Scientist: The target is a bacterial DUF5615 domain-containing protein: MKIRFQADVDLNHIIVKATLRRESLIDFQSAQTANLDSLSDLEVLAVAARLGRVLVSHDRKTMPLNFSEFITQTRSSGVIIIPQNISIRAAVEDIVLIWEASEAEEWINRIHILPL

The starting nanobody is: QLQLVETGGGLVKPGGSLRLSCVVSGFTLSDYNMAWVRQAPGKELEWVSTIINKIRFTDYEDSVRGRFTISTDNAKNTLYLQMSSLKPEDTAVYYCARTTIDSINNGGNSGPWGQGTQVTVSS

This is the structural model for those sequences.
């Protein structure tokens, strides 16, 4: 199945817009649409998992630890971490490549930090 | 009783390599998330690297990425930091530690700590 993405609250919205501009077929839901404001990392992971979406976040410090705890009890559709110090272009290129070259089933309980 | 013992430091010229070891006892290393931190003279503790074995995740402070590699040997209950292309700014006392959400929110400054091992990079 094709990957569907969920933006975390802290994700630069330009990355979401640029991804959709580059490939309009990508399903990339905003944090606002999913009502992620005020939620903890574990709650955000739960929403993304319930929706079957790969969570995309800038939080390289706490999200990986929360993810490791989350998957002990709940199946995750996956997490992608985008460091603040990579360019918007590099982030978008890698997200589009992930969408084109992999399937949702490969991302179950998987976390990865960009760049690829 | 929990113990962490860091070894492998020393004096090395710029561009050199060292492998730091952290032997842990009192807990099984593979059950926990681990980190290396360092402190240069007169400076605050700085996070260097983290390993989360359960999800096979590693991360590095940007200035050491590509030069340092964190790893574990679970049979020996030992954490490693392989350092290469060492620079004078890598001079510090290096400590291993368990990593928690609380330690990350507090700047990675959570014990228990060992004595540390001194790394000195000097021409």

Colleague: All structures and binding effects discussed here are computed predictions, not measurements.

Scientist: Numbering each chain sequentially, what does the binder's I52F+I55L+I104D do? I52 touches target P64 and L65, I55 meets target P64, F67, S68, I71 and I111, and I104 touches target K61 and L65.

Colleague: It ranks far lower, so the start remains our template, the best design so far. No reliable binding arrangement emerges. Extra bulk or a charge beside nonpolar residues could be responsible.

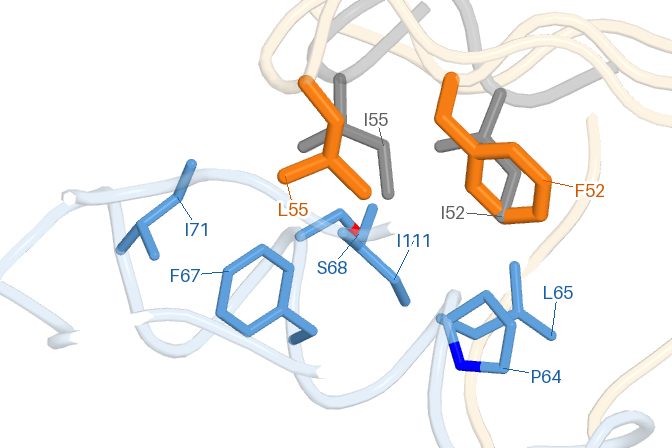
I55L and I52F near target P64, L65, F67 and I71, with old side chains gray, new ones orange and target residues blue. In every panel, a dashed line is a polar contact in that particular model; only those that persist from model to model count as bonds in the text.

Scientist: What about F57N? In the binder's CDR2 loop, F57 rests against target P64, I111 and I113.

Colleague: That is predicted to be strongly deleterious, and the binder's placement becomes uncertain. A small, polar asparagine probably cannot cover this hydrophobic patch as the ring does.

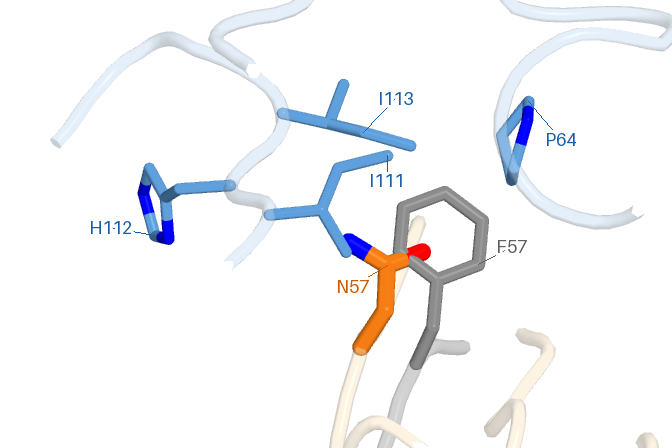
F57N beside target P64, I111 and I113.

Scientist: And F57V+I101V+N105F? Besides that ring, it changes CDR3, where I101 touches target L65 and N105 grazes target T62.

Colleague: It ranks far below the template, with no dependable contacts to read. Valine is hydrophobic but may be too short to replace the ring, though the other swaps could contribute.

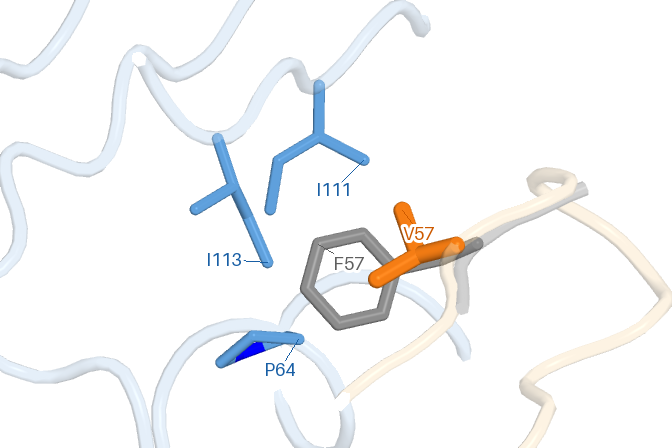
F57V with target P64, I111 and I113.

Scientist: How does I55V+I101P fare? I55 sits among target P64, F67, S68, I71 and I111, and I101 against target L65.

Colleague: The pair is predicted to be neutral, so the template stays. V55 loses target P64 but keeps the other neighbours, and P101 still reaches target L65. Compact nonpolar residues seem adequate at both sites.

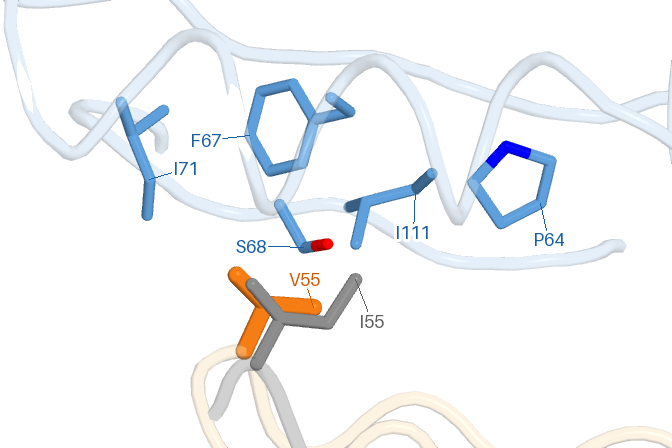
I55V among target P64, F67, S68, I71 and I111.

Scientist: What does D59Y do? D59, in CDR2, forms a salt bridge with target R60.

Colleague: It is expected to hurt badly. The complex is no longer modelled with confidence, plausibly because tyrosine removes the negative charge facing that arginine and adds bulk.

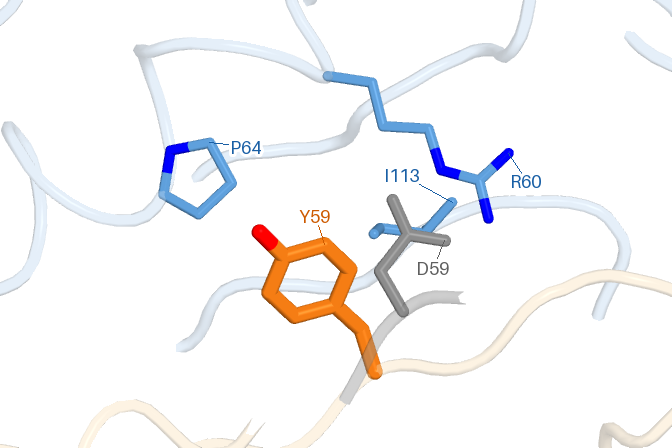
D59Y near target R60, P64 and I113.

Scientist: And D59S, at the same salt bridge?

Colleague: It ranks lower, though less severely than tyrosine. Placement is again uncertain. Since even a small replacement costs something, the charge itself probably matters, with tyrosine's size an added burden.

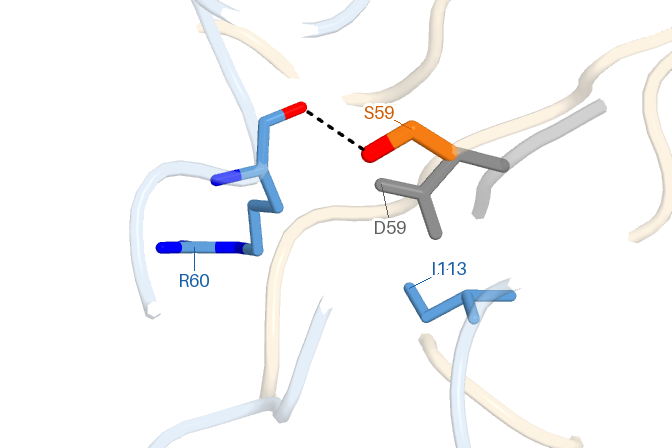
D59S near target R60 and I113.

Scientist: What about I52L+F57E+I101R? The old residues together cover target P64, L65, I111 and I113.

Colleague: This design falls far down the ranking and has no trustworthy docked position. Putting charges against a largely hydrophobic surface is a likely cause, but no single swap can be blamed.

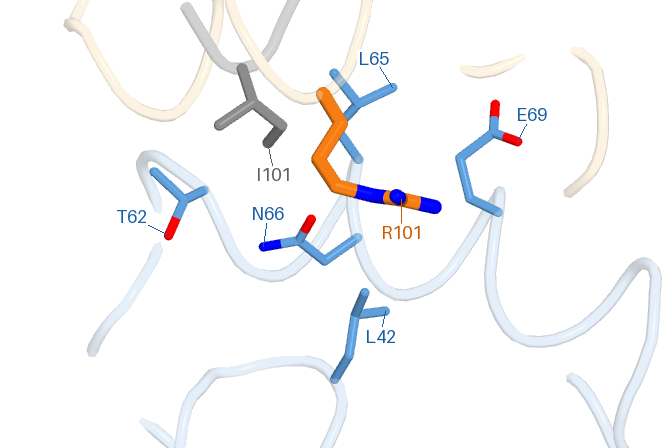
I101R near target T62, L65, N66 and E69.

Scientist: How about K54R? In CDR2, K54 only brushes target S68 and T72.

Colleague: It is predicted to be beneficial and becomes the template. R54 hydrogen-bonds to the backbone and side chain of target S68, and lies against that residue, I71 and T72. Both residues are positive, so arginine's reach and broad hydrogen-bonding group probably explain the gain.

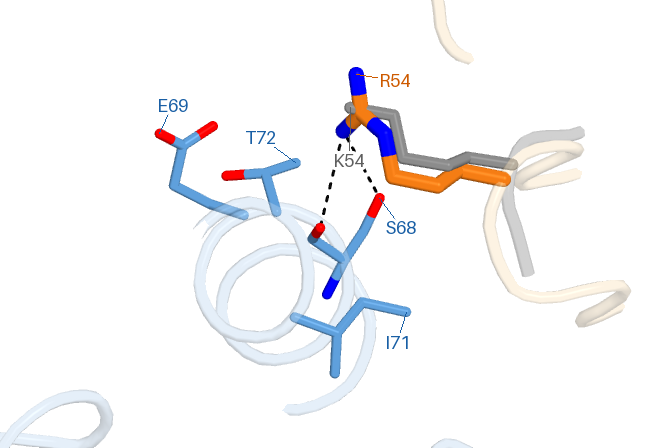
K54R beside target S68, E69, I71 and T72.

Scientist: On that template, what does D59Y+I104F do? D59 pairs with target R60, while I104 contacts target K61 and L65.

Colleague: It ranks much lower, and its interface cannot be placed reliably. D59Y was strongly deleterious alone, so this says little about I104F.

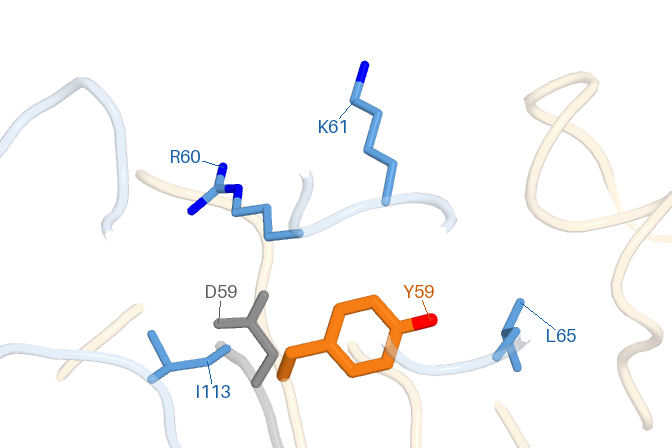
D59Y with target R60, K61, L65 and I113.

Scientist: And I55V+G108E? I55 occupies the patch around target F67 and I71, while G108 in CDR3 has no lasting target contact.

Colleague: The design ranks higher, and both swaps join the template. V55 keeps target F67, S68, I71 and I111 but loses P64, and E108 finds no steady partner. These contacts don't explain the gain, and neither swap appears alone.

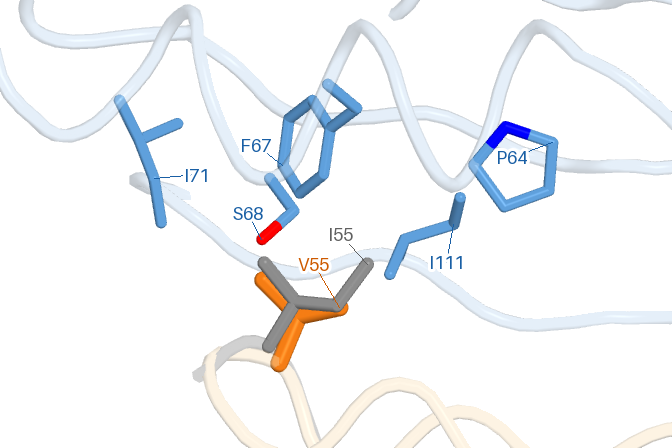
I55V against target P64, F67, S68, I71 and I111.

Scientist: What about N33M+D59S? N33, in CDR1, leans on target L65, and D59 still pairs with target R60.

Colleague: Together they are expected to hurt greatly, and no clear binding mode remains. Losing the salt bridge likely contributes. Methionine may add to the cost, but the template has changed since D59S alone.

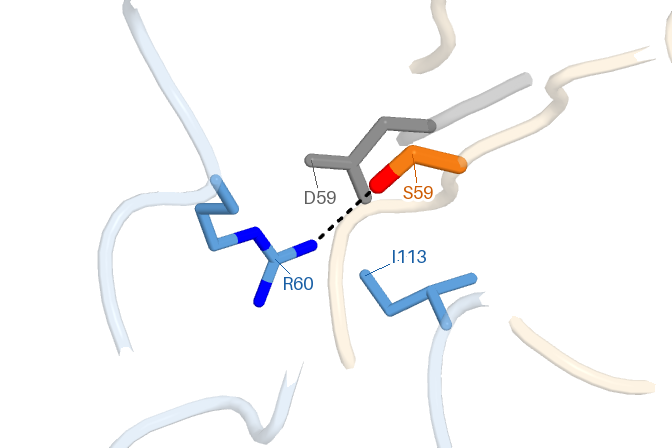
D59S beside target R60 and I113.

Scientist: And R54K+D59Y? Here R54 hydrogen-bonds to target S68, touches target I71 and T72, and forms a salt bridge with target E69, as D59 does with target R60.

Colleague: The prediction is strongly deleterious, with the binder's position unresolved. That fits the single swaps: this design undoes a beneficial change and removes the acidic residue.

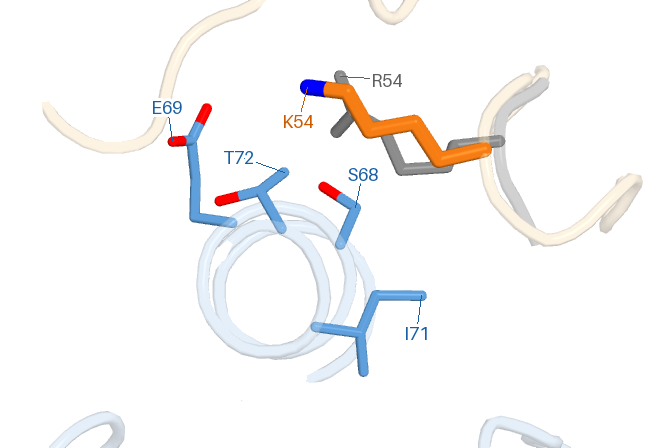
R54K near target S68, E69, I71 and T72.

Scientist: What does R56D+T100D+S110F do? Binder R56 and S110 have no persistent target contacts, and T100 just grazes target L65.

Colleague: It is expected to help, and all three are carried forward. D56 and F110 make no steady contacts, and D100 still only grazes. Elsewhere, binder E108 gains contact with target L65 while I104 loses it. CDR3 may be settling differently, but direct contacts at the swapped positions offer no explanation.

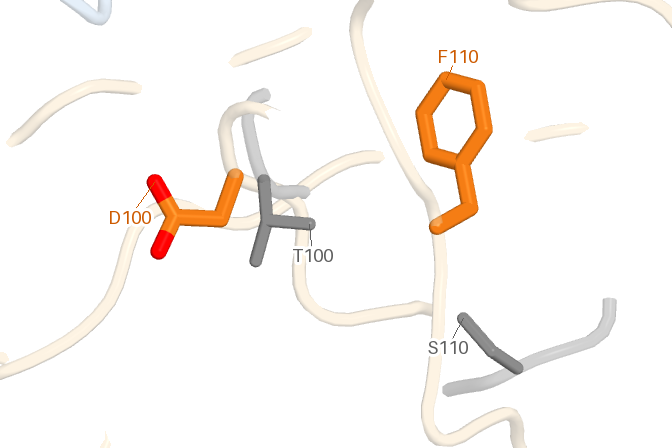
T100D and S110F, with no target residue close enough to be drawn.

Scientist: How does V55Y+I101F fare? V55 meets target F67, S68, I71 and I111, and I101 now touches target T62, L65 and N66.

Colleague: Far lower than the template, without a dependable model of the complex. Tyrosine may overfill a site that accepts valine or isoleucine, although I101F could share the blame.

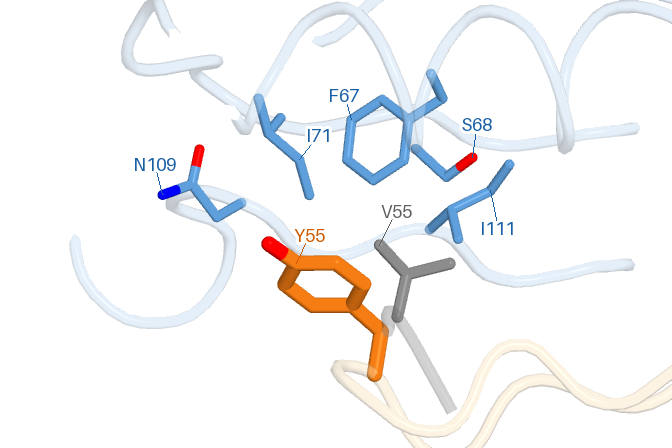
V55Y among target F67, S68, I71 and I111.

Scientist: What about D59Y alone on this template, where D59 still bridges to target R60?

Colleague: Again it is predicted to be strongly deleterious, leaving the docking uncertain. The accumulated swaps apparently cannot substitute for that charge pair.

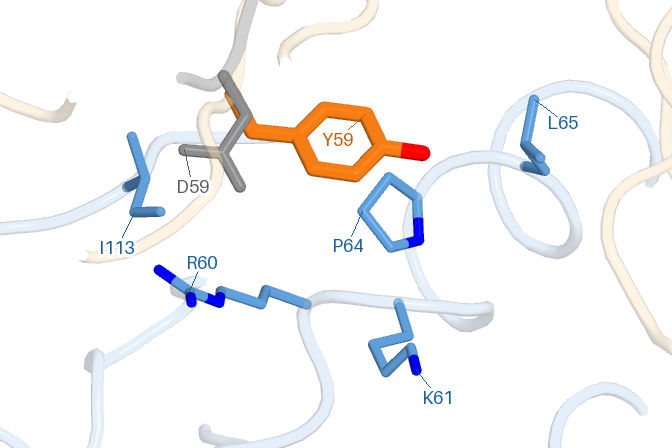
D59Y near target R60, K61, P64 and I113.

Scientist: And I101Y+G107H? I101 lies against target T62, L65 and N66, and G107 skims target T62.

Colleague: It comes out neutral in the predictions, so the template is unchanged. Y101 drops target T62, keeps L65 and N66, and adds a hydrogen bond to N66. H107 has no steady partner, and binder N33 and E108 both lose target L65. The gains and losses may cancel.

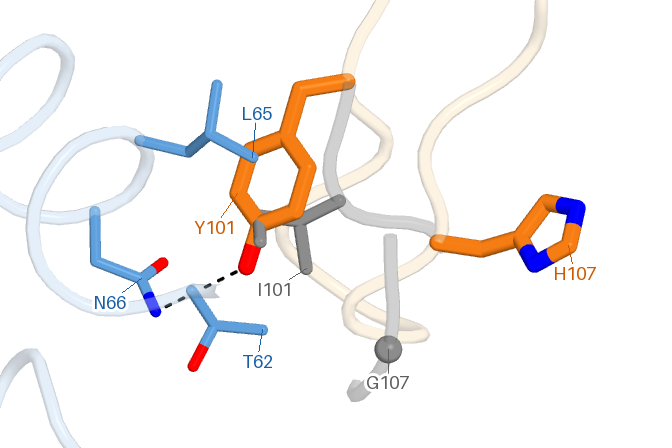
I101Y and G107H near target T62, L65 and N66.

Scientist: What about R54Y+V55H+G107T? R54 hydrogen-bonds to target S68, V55 sits by target F67 and I71, and G107 lightly touches target T62.

Colleague: It ranks much lower, with no reliable interface to inspect. Losing arginine's hydrogen bonds and putting a larger, polar histidine in a mostly nonpolar site are both plausible causes.

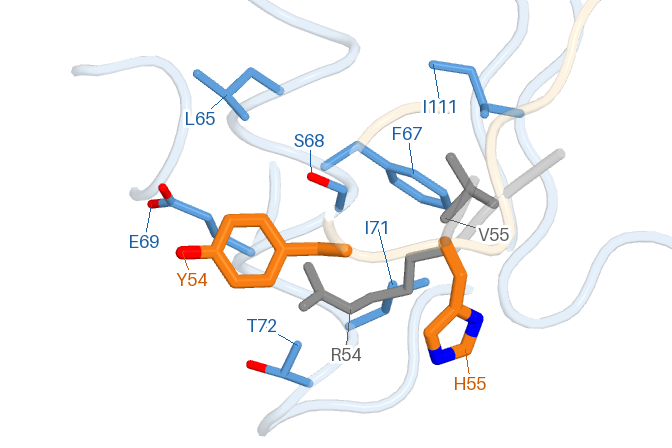
R54Y and V55H near target F67, S68, I71 and T72.

Scientist: And I52M? I52 rests on target P64 and L65.

Colleague: That is expected to hurt severely, and the bound arrangement becomes unclear. Methionine is also hydrophobic, so isoleucine's branched, less flexible shape probably matters here.

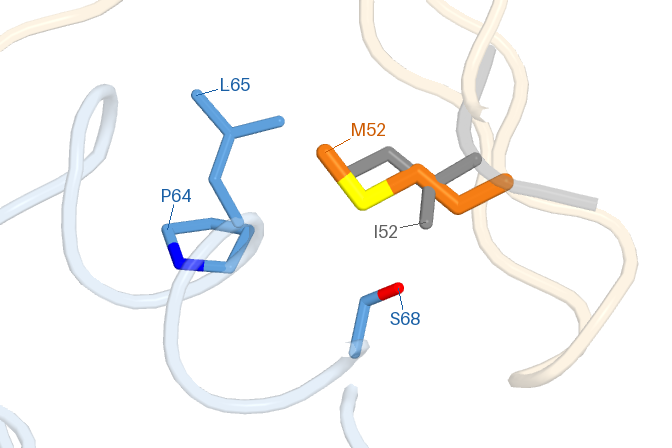
I52M beside target P64, L65 and S68.

Scientist: Which design ranks highest overall?

Colleague: The one carrying K54R+I55V+R56D+T100D+G108E+S110F. It ranks far above the start, and its interface is predicted with moderate confidence.

Its sequence is: QLQLVETGGGLVKPGGSLRLSCVVSGFTLSDYNMAWVRQAPGKELEWVSTIINRVDFTDYEDSVRGRFTISTDNAKNTLYLQMSSLKPEDTAVYYCARTDIDSINNGENFGPWGQGTQVTVSS

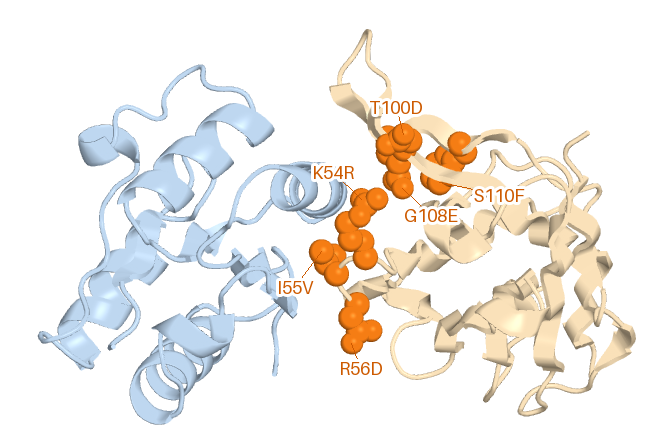
The whole final complex, with the target pale blue, the binder pale orange and side chains that differ from the start as orange spheres.

Scientist: What does this target want from a binder?

Colleague: The predictions favor a closely fitted hydrophobic CDR2: branched I52 on target P64 and L65, valine or isoleucine at 55 against target F67, I71 and I111, and aromatic F57 over target P64, I111 and I113.

Polar contacts flank that patch. Arginine is favored at binder position 54, hydrogen-bonding to target S68, and aspartate at 59, pairing with target R60. Framework Y60 and D62 also engage that arginine, though no swap tests them. Binder N33, I101 and E108 gather around target L65, and position 101 seems more tolerant, accepting proline or tyrosine in neutral combinations.

The predictions argue against removing the charge at 59, replacing the ring at 57 with a small or polar residue, or reshaping 52. Rings at 55 also look best avoided, though that evidence comes only from combined swaps.